Researcher: The target is a putative pentatricopeptide protein from Rosa: MLAAGVAPKSYTYTVLIKGLTADPNFSGDAKKCLLEMMDKGMRPNAATYTAVIESFAKQEDEASEKECKELVEVMMGKGFVPNAKAMMEVLKGRPTPVIRRVMNIVLSKLKG

The starting binder is a nanobody, numbered sequentially: EVQLVESGGGLVQAGGSLRLSCVASGISLSDKVLAWYRQPPGNERDWVATIVEDLEFYADSVKGRFTVSRDNAKNTLYLQMNSLEPEDTATYYCWDVINKIWGQGTLVTVSS

Computed backbone of the complex, before any changes:
Amino acid sequence: MLAAGVAPKSYTYTVLIKGLTADPNFSGDAKKCLLEMMDKGMRPNAATYTAVIESFAKQEDEASEKECKELVEVMMGKGFVPNAKAMMEVLKGRPTPVIRRVMNIVLSKLKG
Amino acid sequence: EVQLVESGGGLVQAGGSLRLSCVASGISLSDKVLAWYRQPPGNERDWVATIVEDLEFYADSVKGRFTVSRDNAKNTLYLQMNSLEPEDTATYYCWDVINKIWGQGTLVTVSS
Repeated sequence: MLAAGVAPKSYTYTVLIKGLTADPNFSGDAKKCLLEMMDKGMRPNAATYTAVIESFAKQEDEASEKECKELVEVMMGKGFVPNAKAMMEVLKGRPTPVIRRVMNIVLSKLKG
Repeated sequence: EVQLVESGGGLVQAGGSLRLSCVASGISLSDKVLAWYRQPPGNERDWVATIVEDLEFYADSVKGRFTVSRDNAKNTLYLQMNSLEPEDTATYYCWDVINKIWGQGTLVTVSS
């Protein structure tokens, strides 16, 4: 009786995305990896998608904000709705202006 | 069974104030993310305000004039609307983001 596989694809994507979001020059690459993760049928955890959204929000320009709003729309179009309570837990301890920028992007795009 | 019931709407002159209430039943507000939305005549519903945990979030169009709050003991979400303008005329809804449940709405009409 053999054990199941031990290198799940979602773990690999999560590690990669976390590394990319450490540098704002790679926010676009992090976004692409997140979307690819979803396209392959994986479901990112709140820490993973929050890290990508936060990476754009920290740049504090209109282009980054617009790209991040588009990201949230695409996620919802793929059937993935960000969990606001889980995101607030991930953002615990961040400066309030960062929390507000991230959450305003997400909340403005949550539609019924 | 979960229900959201809005109240407090009415006719008010520009510059006036109203307080809207959304009473929830079948759920506890402390466990949920409820939001205020509004639908101006002939337009789509727009996000107005949300409380997540202990932090308030507002759309730019209402920031500084509206205050969202909650009373967990009464299981009620509030929207205090001050300095009302004719552009605030809309049906106001509370919405449970997670369970995707809307209330029936309460009409606010602001006359000049």

Modeller: All structures and binding effects here are computed predictions, not measurements.

Researcher: Binder T50 lies against target L107, and binder F57 against target M88, R100, M103 and L107. Do T50->G and F57->M, both in CDR2, impair binding?

Modeller: Yes, predicted binding is severely impaired, so the starting design remains the baseline. No reliable pose emerges, perhaps because both substitutions reduce the cover over target L107.

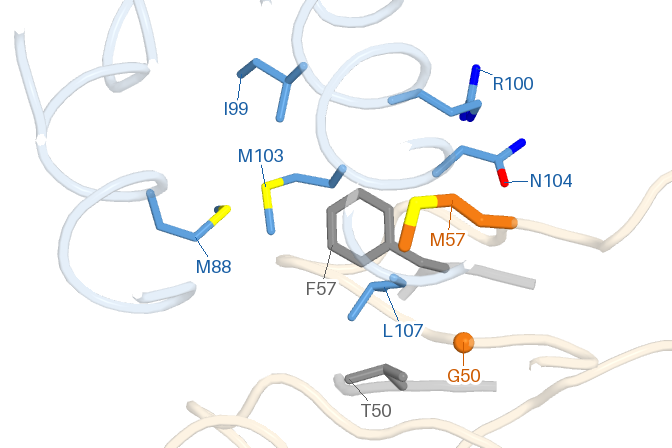
Binder T50->G and F57->M, with old side chains gray, new ones orange, and target residues including M88, M103 and L107 blue. The close-ups each come from a single predicted structure, whose polar contacts are dashed; the text goes by what most predictions agree on, which may be fewer bonds.

Researcher: Binder E53 touches target M88, while binder V97 in CDR3 has no stable partner. Are E53->I and V97->W favourable?

Modeller: Highly favourable in the prediction, and both enter the baseline. Binder W97 reaches target L110, K111 and G112, I53 grazes target M88 and E89, and binder V52 leaves target K85. The broad indole plausibly fills space valine cannot reach, though neither substitution is tested alone.

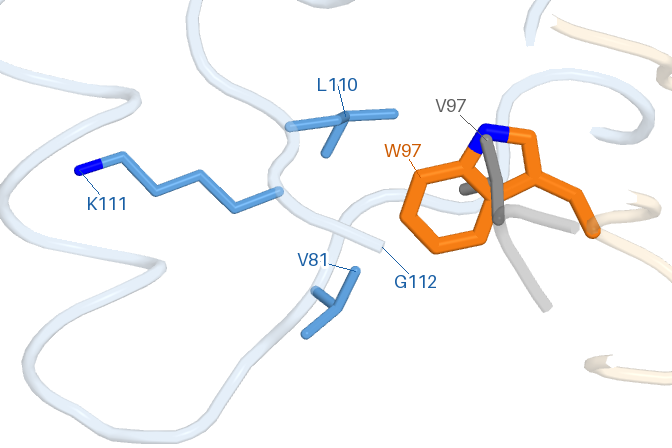
Binder V97->W with target V81, L110, K111 and G112.

Researcher: Binder V33 in CDR1 meets target A84 and K85, and binder L55 meets target M88. How would you classify V33->L with L55->I?

Modeller: Predicted binding is greatly decreased, and the baseline stands. Binder L33 keeps only target A84, while binder I55 shifts to target I99 and R100. Losing packing on target K85 and M88 together may be the cost.

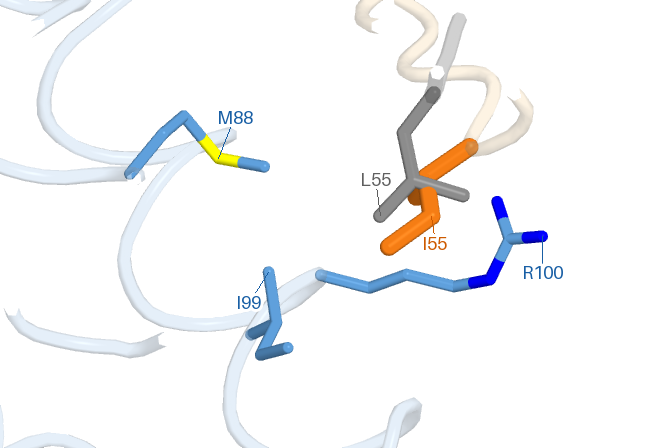
Binder L55->I with target M88, I99 and R100.

Researcher: Binder I53 only brushes target M88 and E89. Is binding impaired by I53->G?

Modeller: No, it is predicted to be enhanced, so G53 is kept. Glycine makes no lasting target contact, but binder framework residue Y37 now packs against target L110. Removing a branched side chain that contributes little may let CDR2 relax and the binder settle.

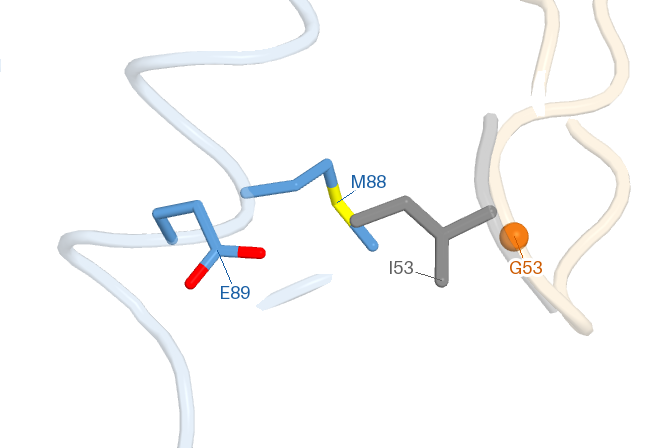
Binder I53->G with target M88 and E89.

Researcher: Binder Y58 hydrogen-bonds through its backbone to target N104. In CDR3, W95 contacts target G112, and W97 covers target V81, L110 and G112. Are Y58->S, W95->Q and W97->I favourable?

Modeller: No, the prediction is strongly unfavourable, and none is kept. Binder S58 and Q95 preserve those contacts, but I97 hardly reaches target L110, and binder Y37 stops packing there. Binder W47 gains target N104 and binder F57 gains target I99, which apparently cannot offset the lost aromatic surface.

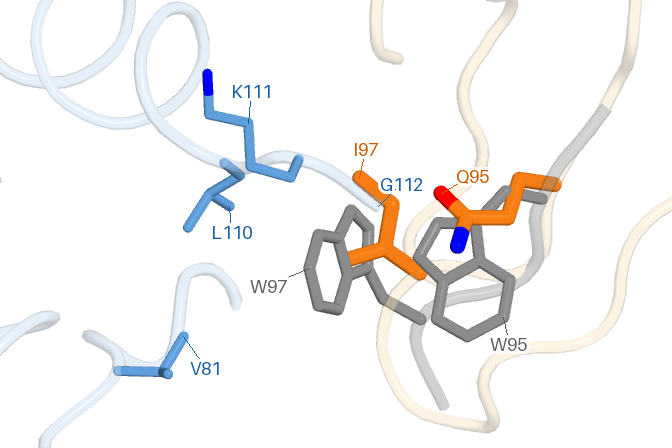
Binder W95->Q and W97->I with target V81, L110, K111 and G112.

Researcher: Binder V52 rests on target M88, F57 on target M88, R100, M103 and L107, and binder W97 on the patch around target L110. Classify V52->W, F57->Y and W97->P together.

Modeller: Computed binding is sharply decreased, leaving the baseline unchanged. The complex has no dependable arrangement. Crowding near target M88, or proline constraining CDR3 in place of a large ring, could be responsible.

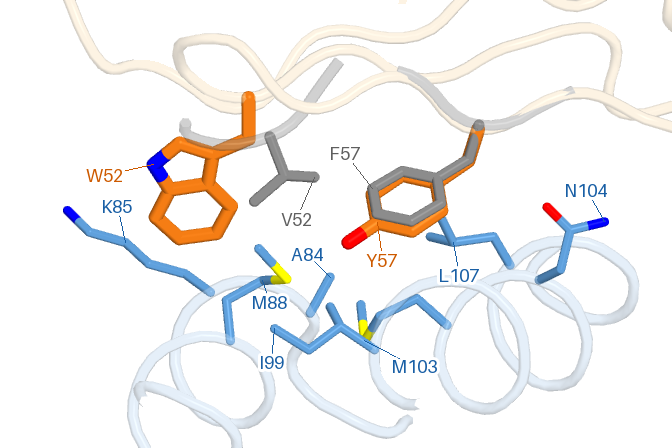
Binder V52->W and F57->Y, overlaid on the baseline pose, with target K85, M88, M103 and L107.

Researcher: Binder F57 spans target M88, R100, M103 and L107, whereas binder I98 skims target K85. Do F57->V and I98->N impair binding?

Modeller: Yes, heavily in the prediction, so both are dropped. The binder cannot be placed with confidence. Valine is probably too short to bridge that largely nonpolar patch, although its effect is not isolated.

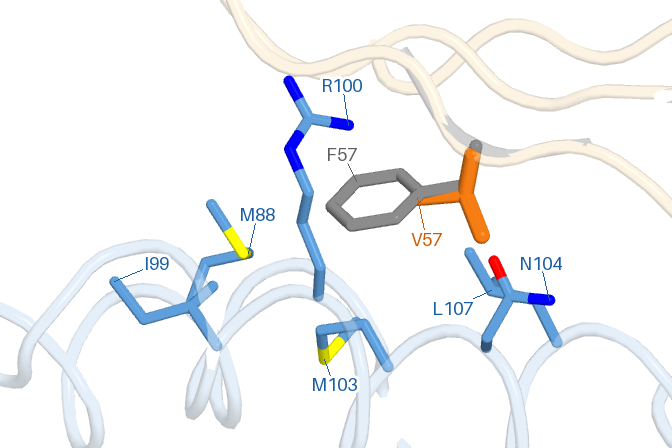
Binder F57->V, overlaid on the baseline pose, with target M88, R100, M103 and L107.

Researcher: With binder F57 on that same patch, Y58 bonded to target N104 and binder W97 beside target L110, are F57->P, Y58->W and W97->Y favourable?

Modeller: No, they are predicted to be very unfavourable, and the baseline holds. There is no trustworthy pose to inspect. Proline removes an aromatic ring and might distort the neighbouring backbone hydrogen bond, while tyrosine offers less surface than tryptophan.

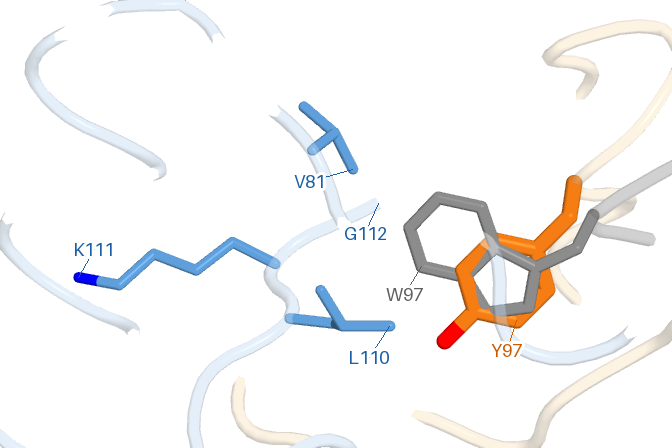
Binder W97->Y, overlaid on the baseline pose, with target V81, L110, K111 and G112.

Researcher: Binder L55 touches target M88, the backbone of binder E56 bonds to target R100, and binder W97 covers target V81, L110 and G112. Do L55->V, E56->D and W97->Y increase binding, decrease it or leave it unchanged?

Modeller: They greatly decrease modelled binding and are discarded. The new contacts are uncertain. Every side chain shrinks, so CDR2 and CDR3 may loosen together despite keeping similar chemistry.

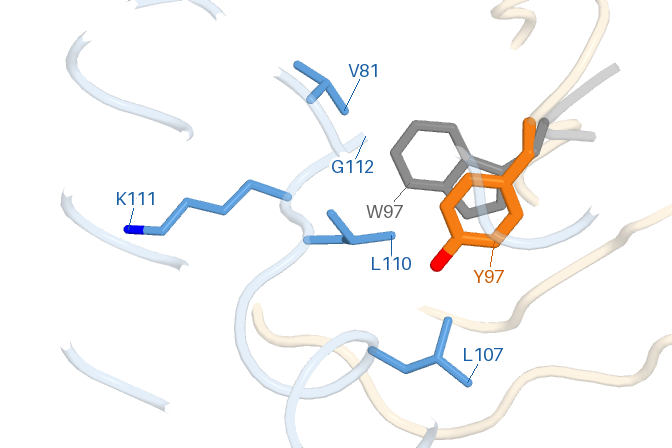
Binder W97->Y, superimposed on the baseline pose, with target V81, L107, L110 and G112.

Researcher: Binder L55 and F57 both lean on target M88. Is binding impaired by L55->V with F57->I?

Modeller: Yes, the predicted loss is large, so the baseline stays. No convincing pose forms. Both replacements are hydrophobic, which suggests that reach and shape matter here as well as greasiness.

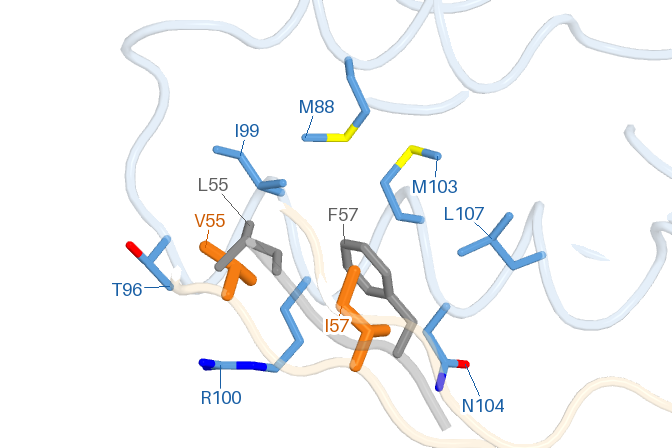
Binder L55->V and F57->I with target M88, I99, R100, M103 and L107.

Researcher: Binder F57 sits on the patch around target M103, binder Y58 bonds to target N104, and binder I98 grazes target K85. Are F57->Y, Y58->N and I98->Q favourable?

Modeller: No, expected binding is far poorer, and none carries forward. The binding geometry is unresolved. One possibility is that the hydroxyl of binder Y57 is costly to bury among nonpolar side chains.

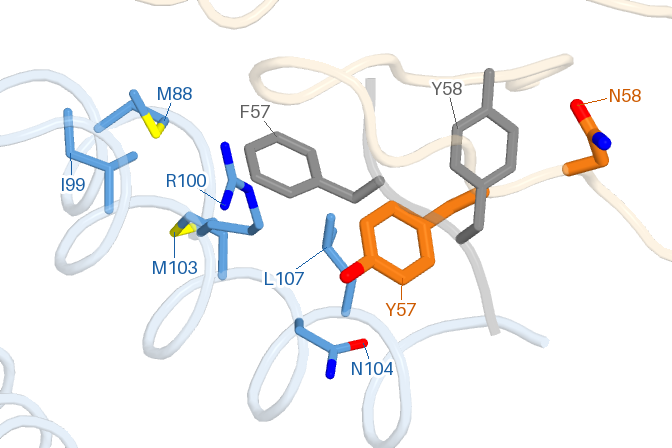
Binder F57->Y and Y58->N with target M88, M103, N104 and L107.

Researcher: Binder V52 contacts target M88. How would you classify V52->Y alone?

Modeller: Predicted binding is decreased, so the baseline keeps valine. Tyrosine retains target M88 and hydrogen-bonds to target E89. Binder L55 and F57 gain target I99, while binder Y37 trades packing on target L110 for G112. That trade may hurt in this setting, but the contacts do not clearly explain the decline.

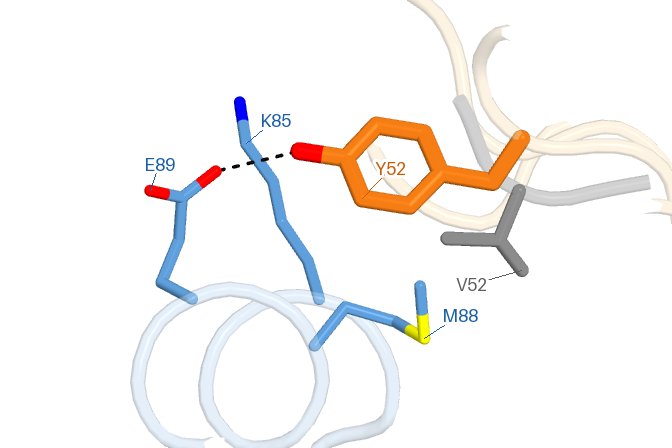
Binder V52->Y with target K85, M88 and E89.

Researcher: Binder V33 rests against target K85, binder V52 against target M88, and binder K100 has no regular contact. Do V33->L, V52->Q and K100->R impair binding?

Modeller: No, modelled binding is enhanced, and this variant becomes the baseline. Binder L33 meets target A84 and M88, while binder Q52 and R100 lightly touch target M88 and G112, respectively. Binder Y37 adds packing on target G112 and a hydrogen bond to its backbone, and binder W47 gains target N104. Leucine reaches target M88 this time, possibly helping the framework sit more snugly, but the credit cannot be divided.

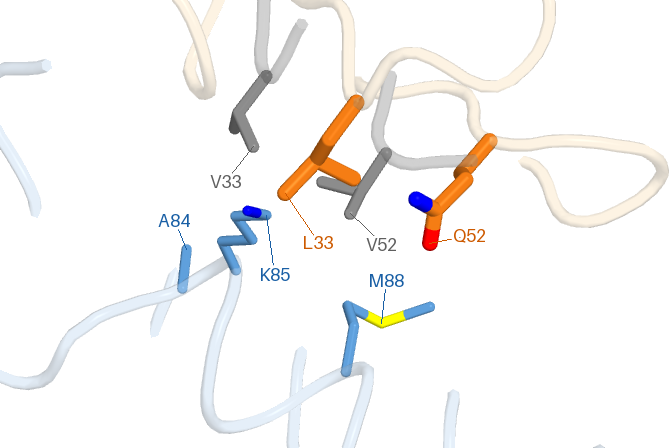
Binder V33->L and V52->Q with target A84, K85 and M88.

Researcher: Binder F57 now covers target M88, I99, R100, M103 and L107, and binder Y58 still bonds to target N104. Are F57->Y and Y58->F favourable?

Modeller: No, they are computed to be highly unfavourable and are set aside. Simply moving a hydroxyl between adjacent rings leaves no credible pose. Again the target patch may reject a polar group, though the hydroxyl lost from binder Y58 could also matter.

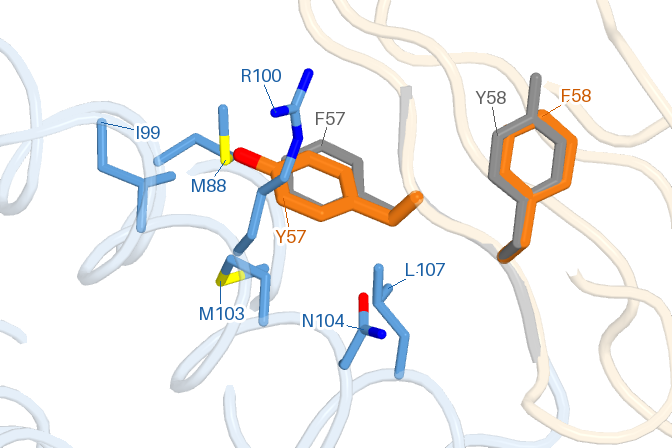
Binder F57->Y and Y58->F, overlaid on the baseline pose, with target M88, I99, M103, N104 and L107.

Researcher: Binder L33 contacts target A84 and M88, binder T50 contacts target L107, and binder D54 just reaches target R100. Classify L33->V, T50->S and D54->N.

Modeller: Predicted binding is steeply decreased, so the baseline remains. The binder has no well-defined placement. Trimming its positions 33 and 50 plausibly removes useful nonpolar packing.

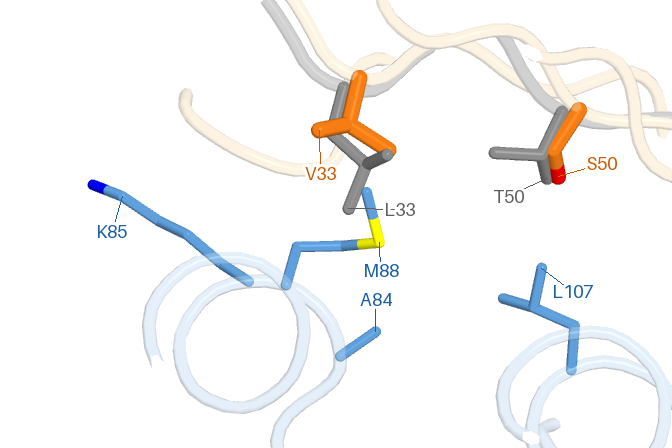
Binder L33->V and T50->S with target A84, K85, M88 and L107.

Researcher: Binder Q52 skims target M88, binder L55 lies on target I99, and binder I98 on target K85. Is binding impaired by Q52->Y, L55->I and I98->N?

Modeller: Not at all; it is predicted to be enhanced, and all three are kept. Binder Y52 packs against target M88 and hydrogen-bonds to E89. Binder I55 and N98 keep their predecessors' partners, and L33 gains target K85. Each new residue appears in an earlier losing variant, so their value probably depends on their surroundings, such as having leucine at binder position 33 alongside Y52.

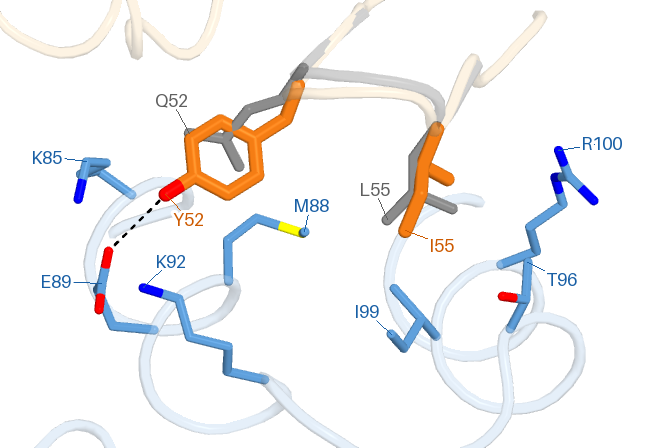
Binder Q52->Y and L55->I with target K85, M88, E89 and I99.

Researcher: Which design is best overall?

Modeller: This latest baseline, which has a confidently modelled interface and is predicted to bind far better than the start. It carries V33->L, V52->Y, E53->G, L55->I, V97->W, I98->N and K100->R: EVQLVESGGGLVQAGGSLRLSCVASGISLSDKLLAWYRQPPGNERDWVATIYGDIEFYADSVKGRFTVSRDNAKNTLYLQMNSLEPEDTATYYCWDWNNRIWGQGTLVTVSS

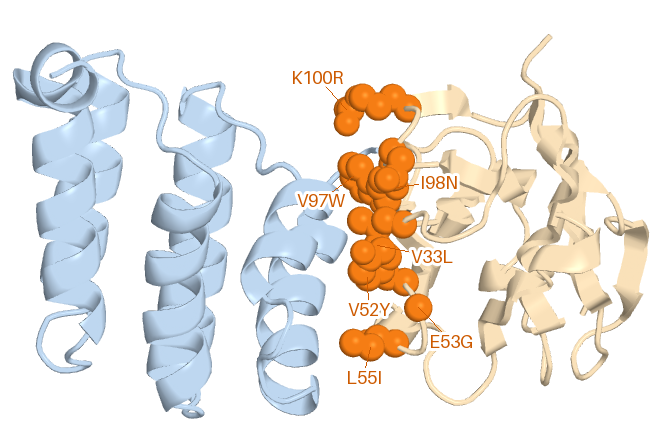
The final complex, with the target pale blue, the binder pale orange and side chains that differ from the start as orange spheres.

Researcher: What does this target want from a binder?

Modeller: The predictions favour two aromatic anchors: binder F57 across the helical surface of target M88, I99, R100, M103 and L107, and binder W97 against target A84, L107, L110 and G112. Around them, they favour binder L33, T50 and I55 for nonpolar packing, and glycine at 53. Binder Y52 can reach target E89, but appears in an improvement only alongside other substitutions.

The binder's backbone at E56 and Y58 bonds to target R100 and N104. Its aromatic Y37, W47, W95 and W102 cover the target's C-terminal stretch, and its E44 forms a salt bridge with target K111.

The predictions argue against replacing binder F57, even with tyrosine, against replacing W97 or Y58, and against shrinking T50, though all of these warnings come from combined substitutions.